Target, an HTH-type transcriptional regulator from Paracoccaceae: MADLDLSDTFGEIAPRFGISRPAGRCFGAIWRAAQAPSAEDLVAQLGLSRSNVSVALKELREAGLIQSARSPGSRKDYFIAPPDPWELARLVLSERARRVFGPARDQLAALETRSADPRAAALCDVFDAVSGHLDALSKLSPDALAGQIDASRSAQKSGGKKKKKKG

Starting minibinder, 82 residues: SLFERALDVYAQAQAAHEEADDEESAREFLRYWSRLYDIVPEFARNAEEGSSEEEEEEVEEEFEELQEEFFEAVEEYNERRR

Predicted structure:
């Protein structure tokens, strides 16, 4: 029952991040599951067709949002999702940026060639810079990303507060 | 099997993270859970034809070391919460 609530919620928010509603529902079930589910478990839990689950799982794997695991000698795959919410957020943001910035950049580049608009050229450069930065983030290990989060939080705290010891 | 144990330890690390009642412990268990997330799919890749015996042994050794570290961390946490 709790798994269905999270699946419905992820299904509702996933399109905002460029992930289909069925993939979002599958992701929520995988992310919350106490035991890694199989595709058959997802069909049963979510009431989706086998083909819809198969397409959703392919979408999630291609986005890097899940991994499959298979017992040696078995044909049954089990699915797991990144435990760290910051890793999940990074992966979702990178996928969304790629889906938005890539096509937009290509479209702007075509206009720049024809119209020579200096602000369009600058925006194309910005999209290139942002895409490059997101690519660099996508290459960090989970531990490196967590370390940057801790360092960023520490720097933010040290810059924001004064303390008076004298009572 | 070792794979079935790996999935079980994965589930245990998730539970430990979710049940931890202080931030430091929750972060420690999240690190174990995240390391398991990286290792468990390696068993699937090794089960596919094309991996060497050396590669399979390396994954198994890494998992067994991680499992030992994780269970020690759980014992320490439980002792602190007596």
């Amino acid at each position: 029952m709790a798994d269905l609530d999270l699946s419905d919620t992820f299904g509702e928010i996933a399109p905002r991040f460029g992930i289909s509603r069925p993939a979002g529902r599958c992701f929520g079930a995988i992310w919350r599951a106490a035991q890694a589910p199989s595709a058959e478990d997802l069909v049963a839990q979510l009431g989706l067709s086998r083909s819809n689950v198969s397409v959703a799982l392919k979408e999630l794997r291609e986005a890097g949002l899940i991994q499959s695991a298979r017992s040696p000698g078995s044909r049954k795959d089990y699915f797991i999702a990144p435990p760290d919410p910051w890793e999940l957020a990074r992966l979702v943001l990178s996928e969304r940026a790629r889906r938005v910035f890539g096509p937009a950049r290509d479209q702007l580049a075509a206009l720049e060639t024809r119209s020579a608009d200096p602000r369009a050229a600058a925006l194309c450069d910005v999209f290139d810079a942002v895409s490059g930065h997101l690519d660099a983030l996508s290459k960090l290990s989970p531990d490196a990303l967590a370390g940057q989060i801790d360092a960023s939080r520490s720097a933010q705290k040290s810059g924001g507060k004064k303390k008076k010891k004298k009572g | 099997s070792l794979f079935e144990r790996a999935l079980d330890v994965y589930a245990q690390a998730q539970a430990a993270h979710e049940e931890a009642d202080d931030e430091e412990s929750a972060r420690e268990f999240l690190r174990y859970w995240s390391r398991l997330y990286d290792i468990v799919p390696e068993f699937a890749r090794n089960a596919e034809e094309g991996s060497s015996e050396e590669e399979e042994e390396e994954v198994e050794e890494e998992f067994e070391e991680l499992q030992e570290e994780f269970f020690e961390a759980v014992e320490e946490y439980n002792e602190r919460r007596r």

The starting site covered the target's Gln67–Ser71 strand and adjoining Pro72, strand residues Tyr78 and Ile80, the Ala81–Asp84 loop and the loop around Ala33. The binder met it with its first two helices. Every statement about binding here rests on computed structures and interfaces, with nothing measured experimentally. Each mutant of the binder was compared with the baseline, the best design up to that point.

The first mutant was Trp33Tyr + Tyr37Gln + Pro41Arg, all in helix 2. Trp33 had rested on target Pro83 and Pro41 on target Gln67 and Ile80, while Tyr37 spanned target Gln67 and Ile80–Pro83. The mutant underperformed badly in silico, and no reliable complex emerged. Loss of nonpolar cover was a plausible cause, though no single mutation could be blamed.

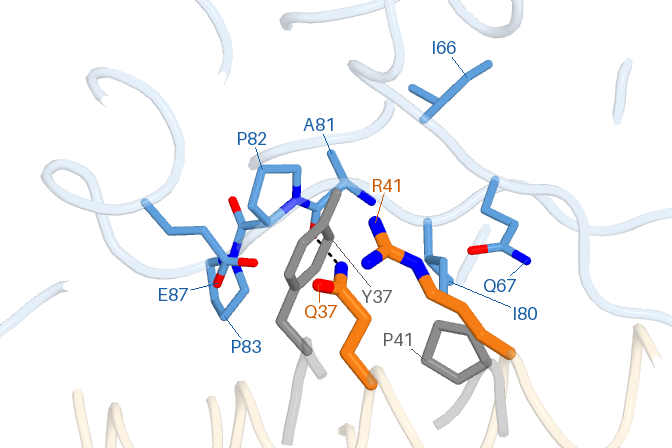
Tyr37Gln and Pro41Arg near target Gln67 and Ile80–Pro83, with old side chains gray, new ones orange and target residues blue. Dashes in these pictures mark polar contacts in a single prediction; the text goes by what most predictions agree on, which may be fewer bonds.

Phe3Met + Ala44Gln changed a helix 1 ring lying along target Ala69–Pro72 and a helix 2 methyl touching target Ala69 and Arg70. The pair was predicted to strengthen binding and became the baseline. Met3 kept target Ala69–Ser71, and Gln44 hydrogen-bonded to the target's Arg70 backbone, although binder Tyr37 lost its backbone hydrogen bond to target Gln67. An amide reaching the exposed strand backbone may have helped, as may methionine's flexibility.

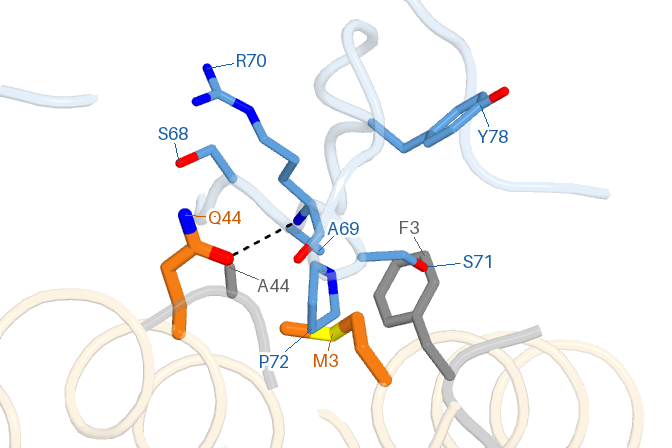
Phe3Met and Ala44Gln beside target Ala69, Arg70, Ser71 and Pro72.

In Leu7Phe + Trp33Phe + Tyr37Arg, the helix 1 leucine had touched target Ala69, the tryptophan target Pro83, and the tyrosine target Gln67 and Ile80–Pro83. Predicted binding weakened sharply. The binder could not be placed with confidence, perhaps because charged arginine suited the largely nonpolar patch under position 37 poorly.

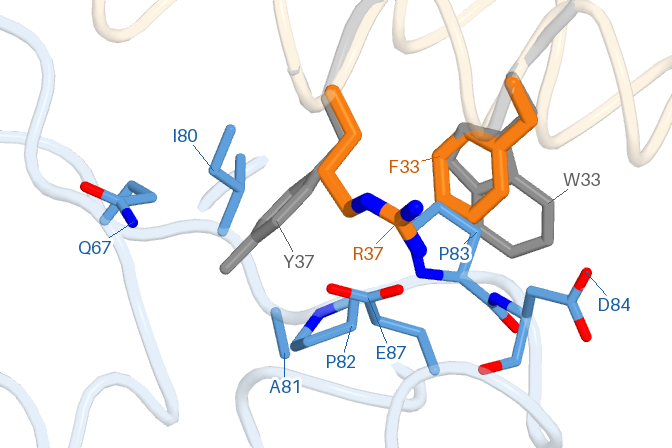
Tyr37Arg and Trp33Phe, overlaid on the baseline complex, near target Gln67 and Ile80–Pro83.

Tyr37Leu + Gln44His replaced the ring on that same patch and the amide bonded to the target's Arg70 backbone. This mutant fell far below the baseline in silico, with no dependable binding arrangement. Leucine may have lacked the breadth of an aromatic ring, but histidine could also have been responsible.

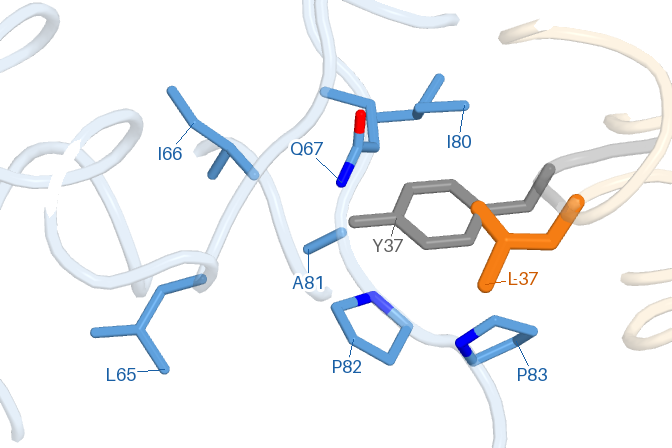
Tyr37Leu against target Gln67 and Ile80–Pro83.

Trp33Tyr + Val40Arg altered helix 2 contacts with target Pro83 and Ile80, respectively. It was predicted to weaken binding greatly, and its contacts were too uncertain to read. A long, charged side chain facing the target's hydrophobic Ile80 was a likely liability.

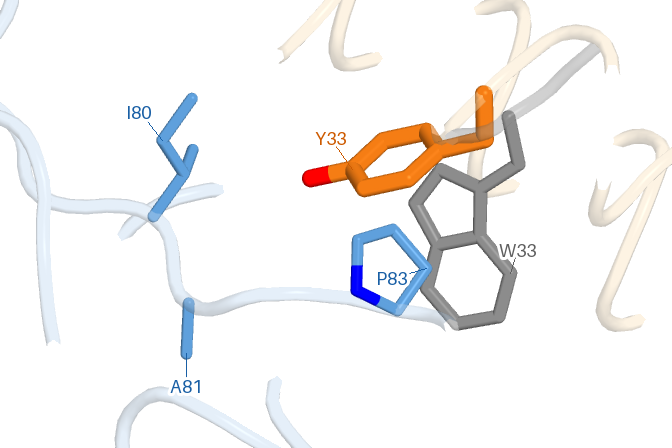
Trp33Tyr, overlaid on the baseline complex, near target Ile80, Ala81 and Pro83.

Next came Ala11Gly + Glu18Asp + Trp33Arg. In helix 1, Ala11 had grazed target Ala34 and Glu18 had no consistent partner; Trp33 still lay on target Pro83. The mutant outperformed the baseline in silico, and all three mutations were carried forward. Arg33 kept the proline contact and hydrogen-bonded to the backbone of target Ala33 and Ala34, Asp18 formed a salt bridge with target Arg32, and Gly11 remained marginal. Binder Gln14 traded its hydrogen bond to target Ala33 for contact with target Ala34. Arginine probably fitted because its stem can cover proline while its tip reaches backbone carbonyls, though its contribution was not isolated.

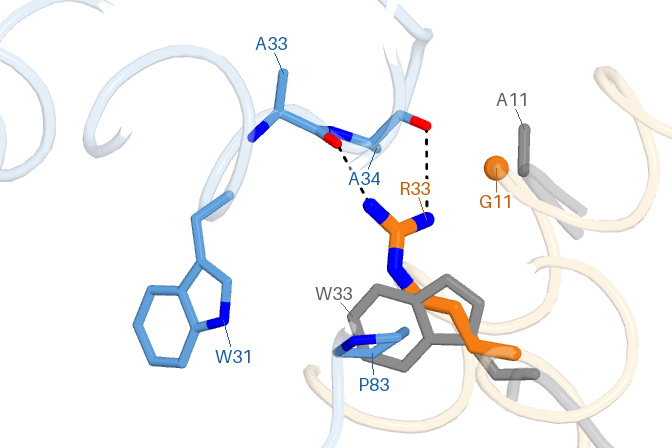
Trp33Arg and Ala11Gly near target Trp31, Ala33, Ala34 and Pro83.

Arg33Leu + Ser34Glu exchanged that loop-bonding arginine and a neighboring serine that only brushed target Pro83 and Asp84. The result was a large predicted loss of binding. Leu33 still touched target Pro83 but could not make the hydrogen bonds, and Glu34 sat close to target Asp84. Both the lost bonds and the repulsion between acids probably hurt.

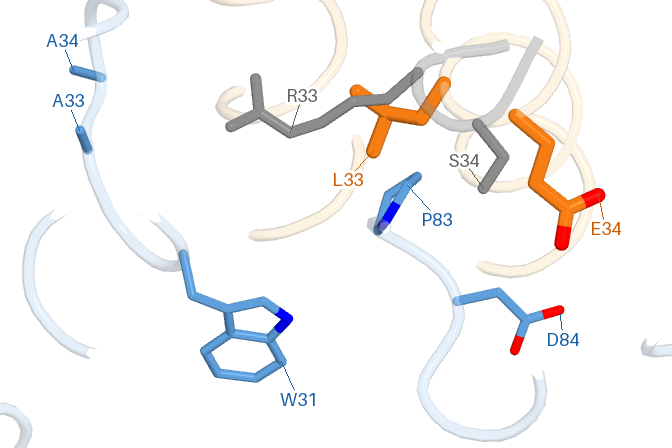
Arg33Leu and Ser34Glu near target Ala33, Ala34, Pro83 and Asp84.

Leu7Phe + Arg33Ala + Ser34Asn changed the same two helix 2 residues, plus the leucine then touching target Ala69 and Tyr78. It underperformed severely in silico and gave no trustworthy complex. Alanine could not have reached the target loop as arginine did, and phenylalanine may have crowded the strands.

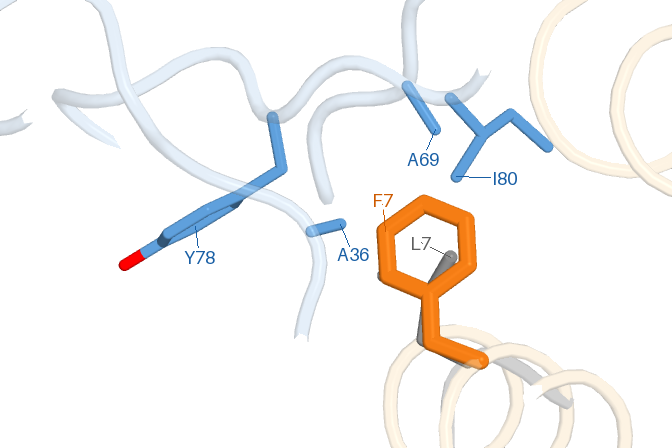
Leu7Phe among target Ala36, Ala69, Tyr78 and Ile80.

Glu4Asp + Val40Ile shortened a helix 1 acid resting on target Ser71 and enlarged the helix 2 side chain on target Ile80. Together they were predicted to strengthen binding, and both entered the baseline. Asp4 now hydrogen-bonded to target Ser71 and Ile40 stayed on target Ile80, while binder Met3 shifted from target Ser71 to Pro72. A better-placed carboxylate, fuller hydrophobic packing or both could have explained the gain.

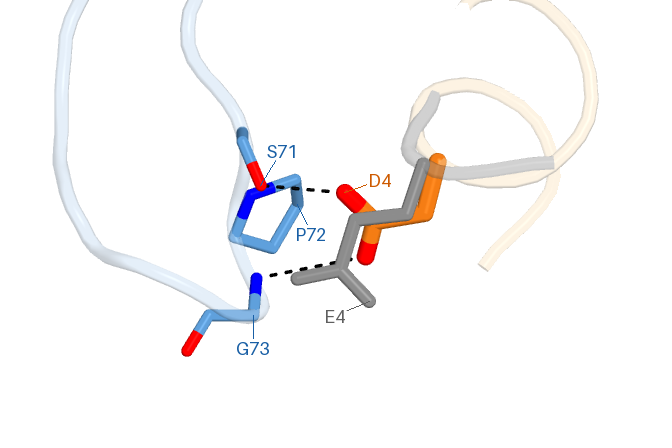
Glu4Asp beside target Ser71, Pro72 and Gly73.

Asp18Ser + Arg33Phe + Tyr37Phe involved the salt bridge to target Arg32, the bonds to target Ala33 and Ala34, and the ring over target Ile80–Pro83. Binding was predicted to weaken substantially. Phe37 kept the tyrosine's packing partners and Phe33 still met target Pro83, but the salt bridge and arginine's hydrogen bonds vanished. Those polar losses seemed the likelier cause.

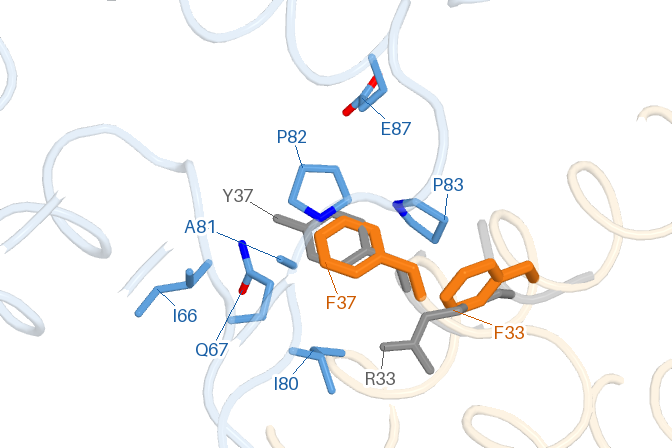
Tyr37Phe and Arg33Phe near target Gln67 and Ile80–Pro83.

For Pro41Val + Ala47Gln, both in helix 2, the proline had touched target Gln67 and the alanine had no persistent contact. The mutant roughly matched the baseline in silico and was not kept. Val41 stayed on target Gln67, while Gln47 reached target Pro72 and hydrogen-bonded to the target's Arg70 backbone. Extra contacts at this edge apparently added little.

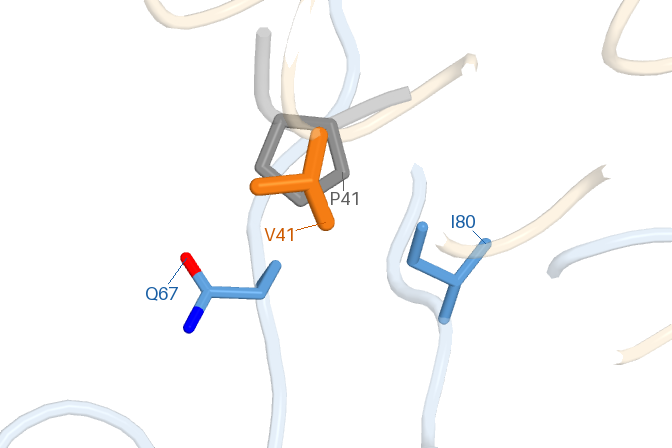
Pro41Val beside target Gln67 and Ile80.

Asp38Glu + Gln44Met changed a helix 2 acid lying near target Glu87 and the glutamine that touched target Ala69 and bonded to the target's Arg70 backbone. Predicted binding was essentially unchanged, so the baseline stood. Glu38 had no steady partner, and Met44 lay against target Ala69 and Arg70 without the hydrogen bond. Either that bond was dispensable, or packing and reduced repulsion offset its loss.

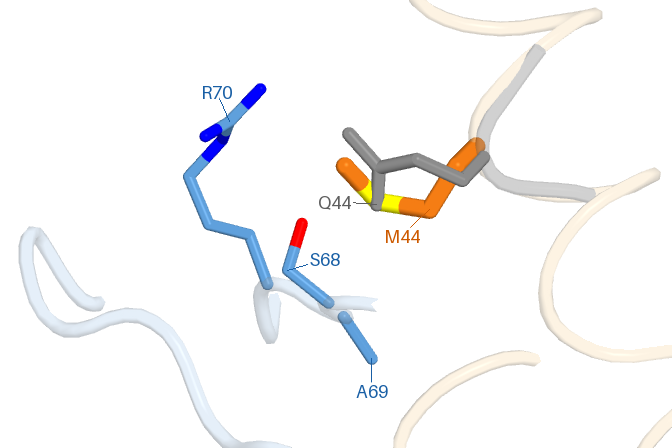
Gln44Met along target Ser68, Ala69 and Arg70.

Gln12Val + Arg33Pro + Ser34Gly replaced a helix 1 glutamine skimming target Gln35, the arginine bonded to target Ala33 and Ala34, and the serine near target Pro83 and Asp84. It underperformed by a wide margin in silico. Pro33 touched only target Pro83, which binder Tyr37 lost, while Val12 and Gly34 offered little contact. Besides removing hydrogen bonds, adjacent proline and glycine probably destabilized helix 2.

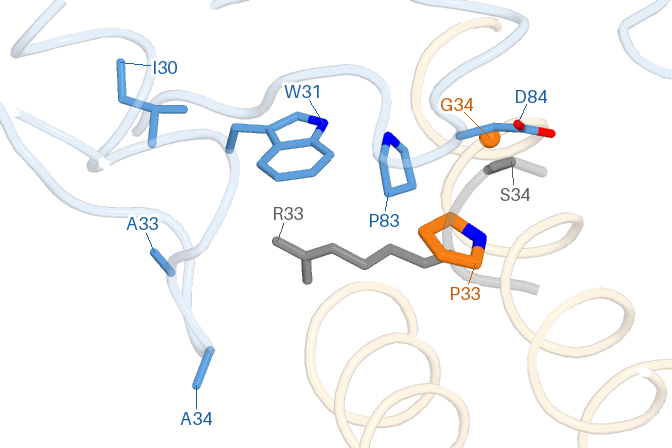
Arg33Pro and Ser34Gly near target Ala33, Ala34, Pro83 and Asp84.

Met3Tyr + Ser34Gln enlarged the residue on target Ala69 and Pro72 and the serine at the fringe of target Pro83 and Asp84. It was predicted to weaken binding markedly. Yet Tyr3 lay along target Ala69–Ser71, Gln34 contacted target Pro83, Asp84 and Glu87, and each gained a hydrogen bond to the target backbone. The contacts did not explain the loss.

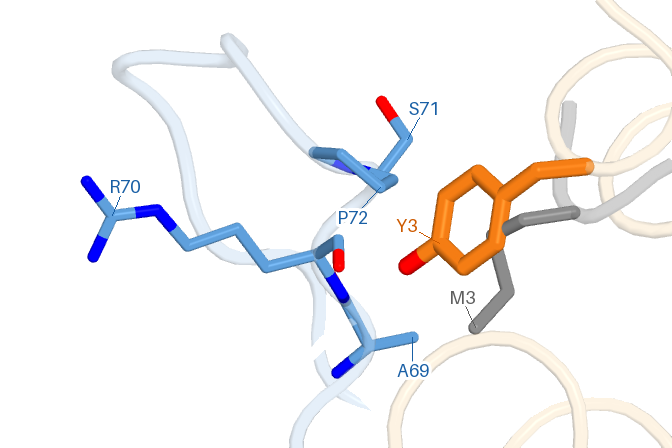
Met3Tyr beside target Ala69, Arg70, Ser71 and Pro72.

Asp4Asn + Leu30His altered the hydrogen-bond partner of target Ser71 and a helix 2 leucine on target Pro83. This mutant heavily underperformed in silico. Both contacts survived, leaving no clear explanation; the lost negative charge or a more polar neighbor for the proline may have mattered.

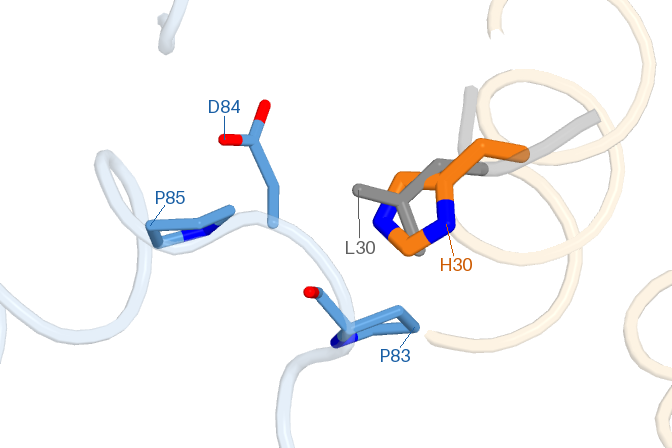
Leu30His near target Pro83, Asp84 and Pro85.

The best design carried Phe3Met + Glu4Asp + Ala11Gly + Glu18Asp + Trp33Arg + Val40Ile + Ala44Gln. It far outperformed the starting binder in silico, with a confidently modelled interface.

Final sequence: SLMDRALDVYGQAQAAHDEADDEESAREFLRYRSRLYDIIPEFQRNAEEGSSEEEEEEVEEEFEELQEEFFEAVEEYNERRR

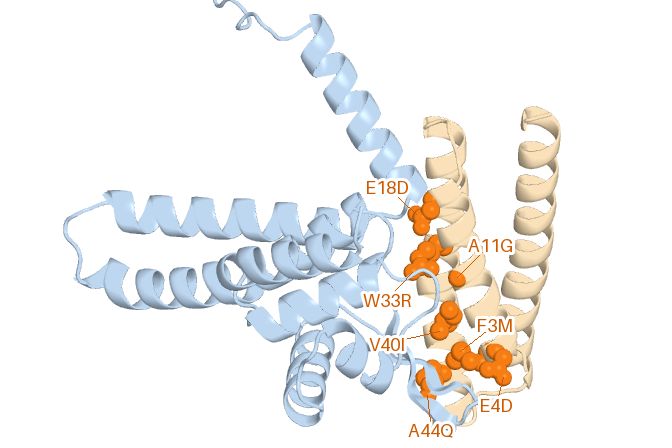
The final complex, with the target pale blue, the binder pale orange and side chains that differ from the start as orange spheres.

Overall, the predictions favored a nonpolar center: binder Tyr37 across target Gln67 and Ile80–Pro83, binder Tyr10 and Ile40 on target Ile80, and binder Leu30 on target Pro83. Around it they favored polar anchors, with binder Arg33 bonding to the target's Ala33–Ala34 backbone, Asp18 pairing with target Arg32, and Asp4 bonding to target Ser71. The target's Ala69–Pro72 stretch suited flexible side chains, namely methionine at binder position 3 and glutamine or methionine at 44. Binder positions 38, 41 and 47 tolerated some variation.

The predictions disfavored mutants that removed the aromatic ring at binder position 37, replaced Arg33, or put arginine at 40 or histidine at 30. The same held for phenylalanine at 7, tyrosine at 3, an acid facing target Asp84, and proline with glycine at 33 and 34. Because mutations always came in groups, these preferences remained inferences, and added contacts alone did not ensure stronger predicted binding.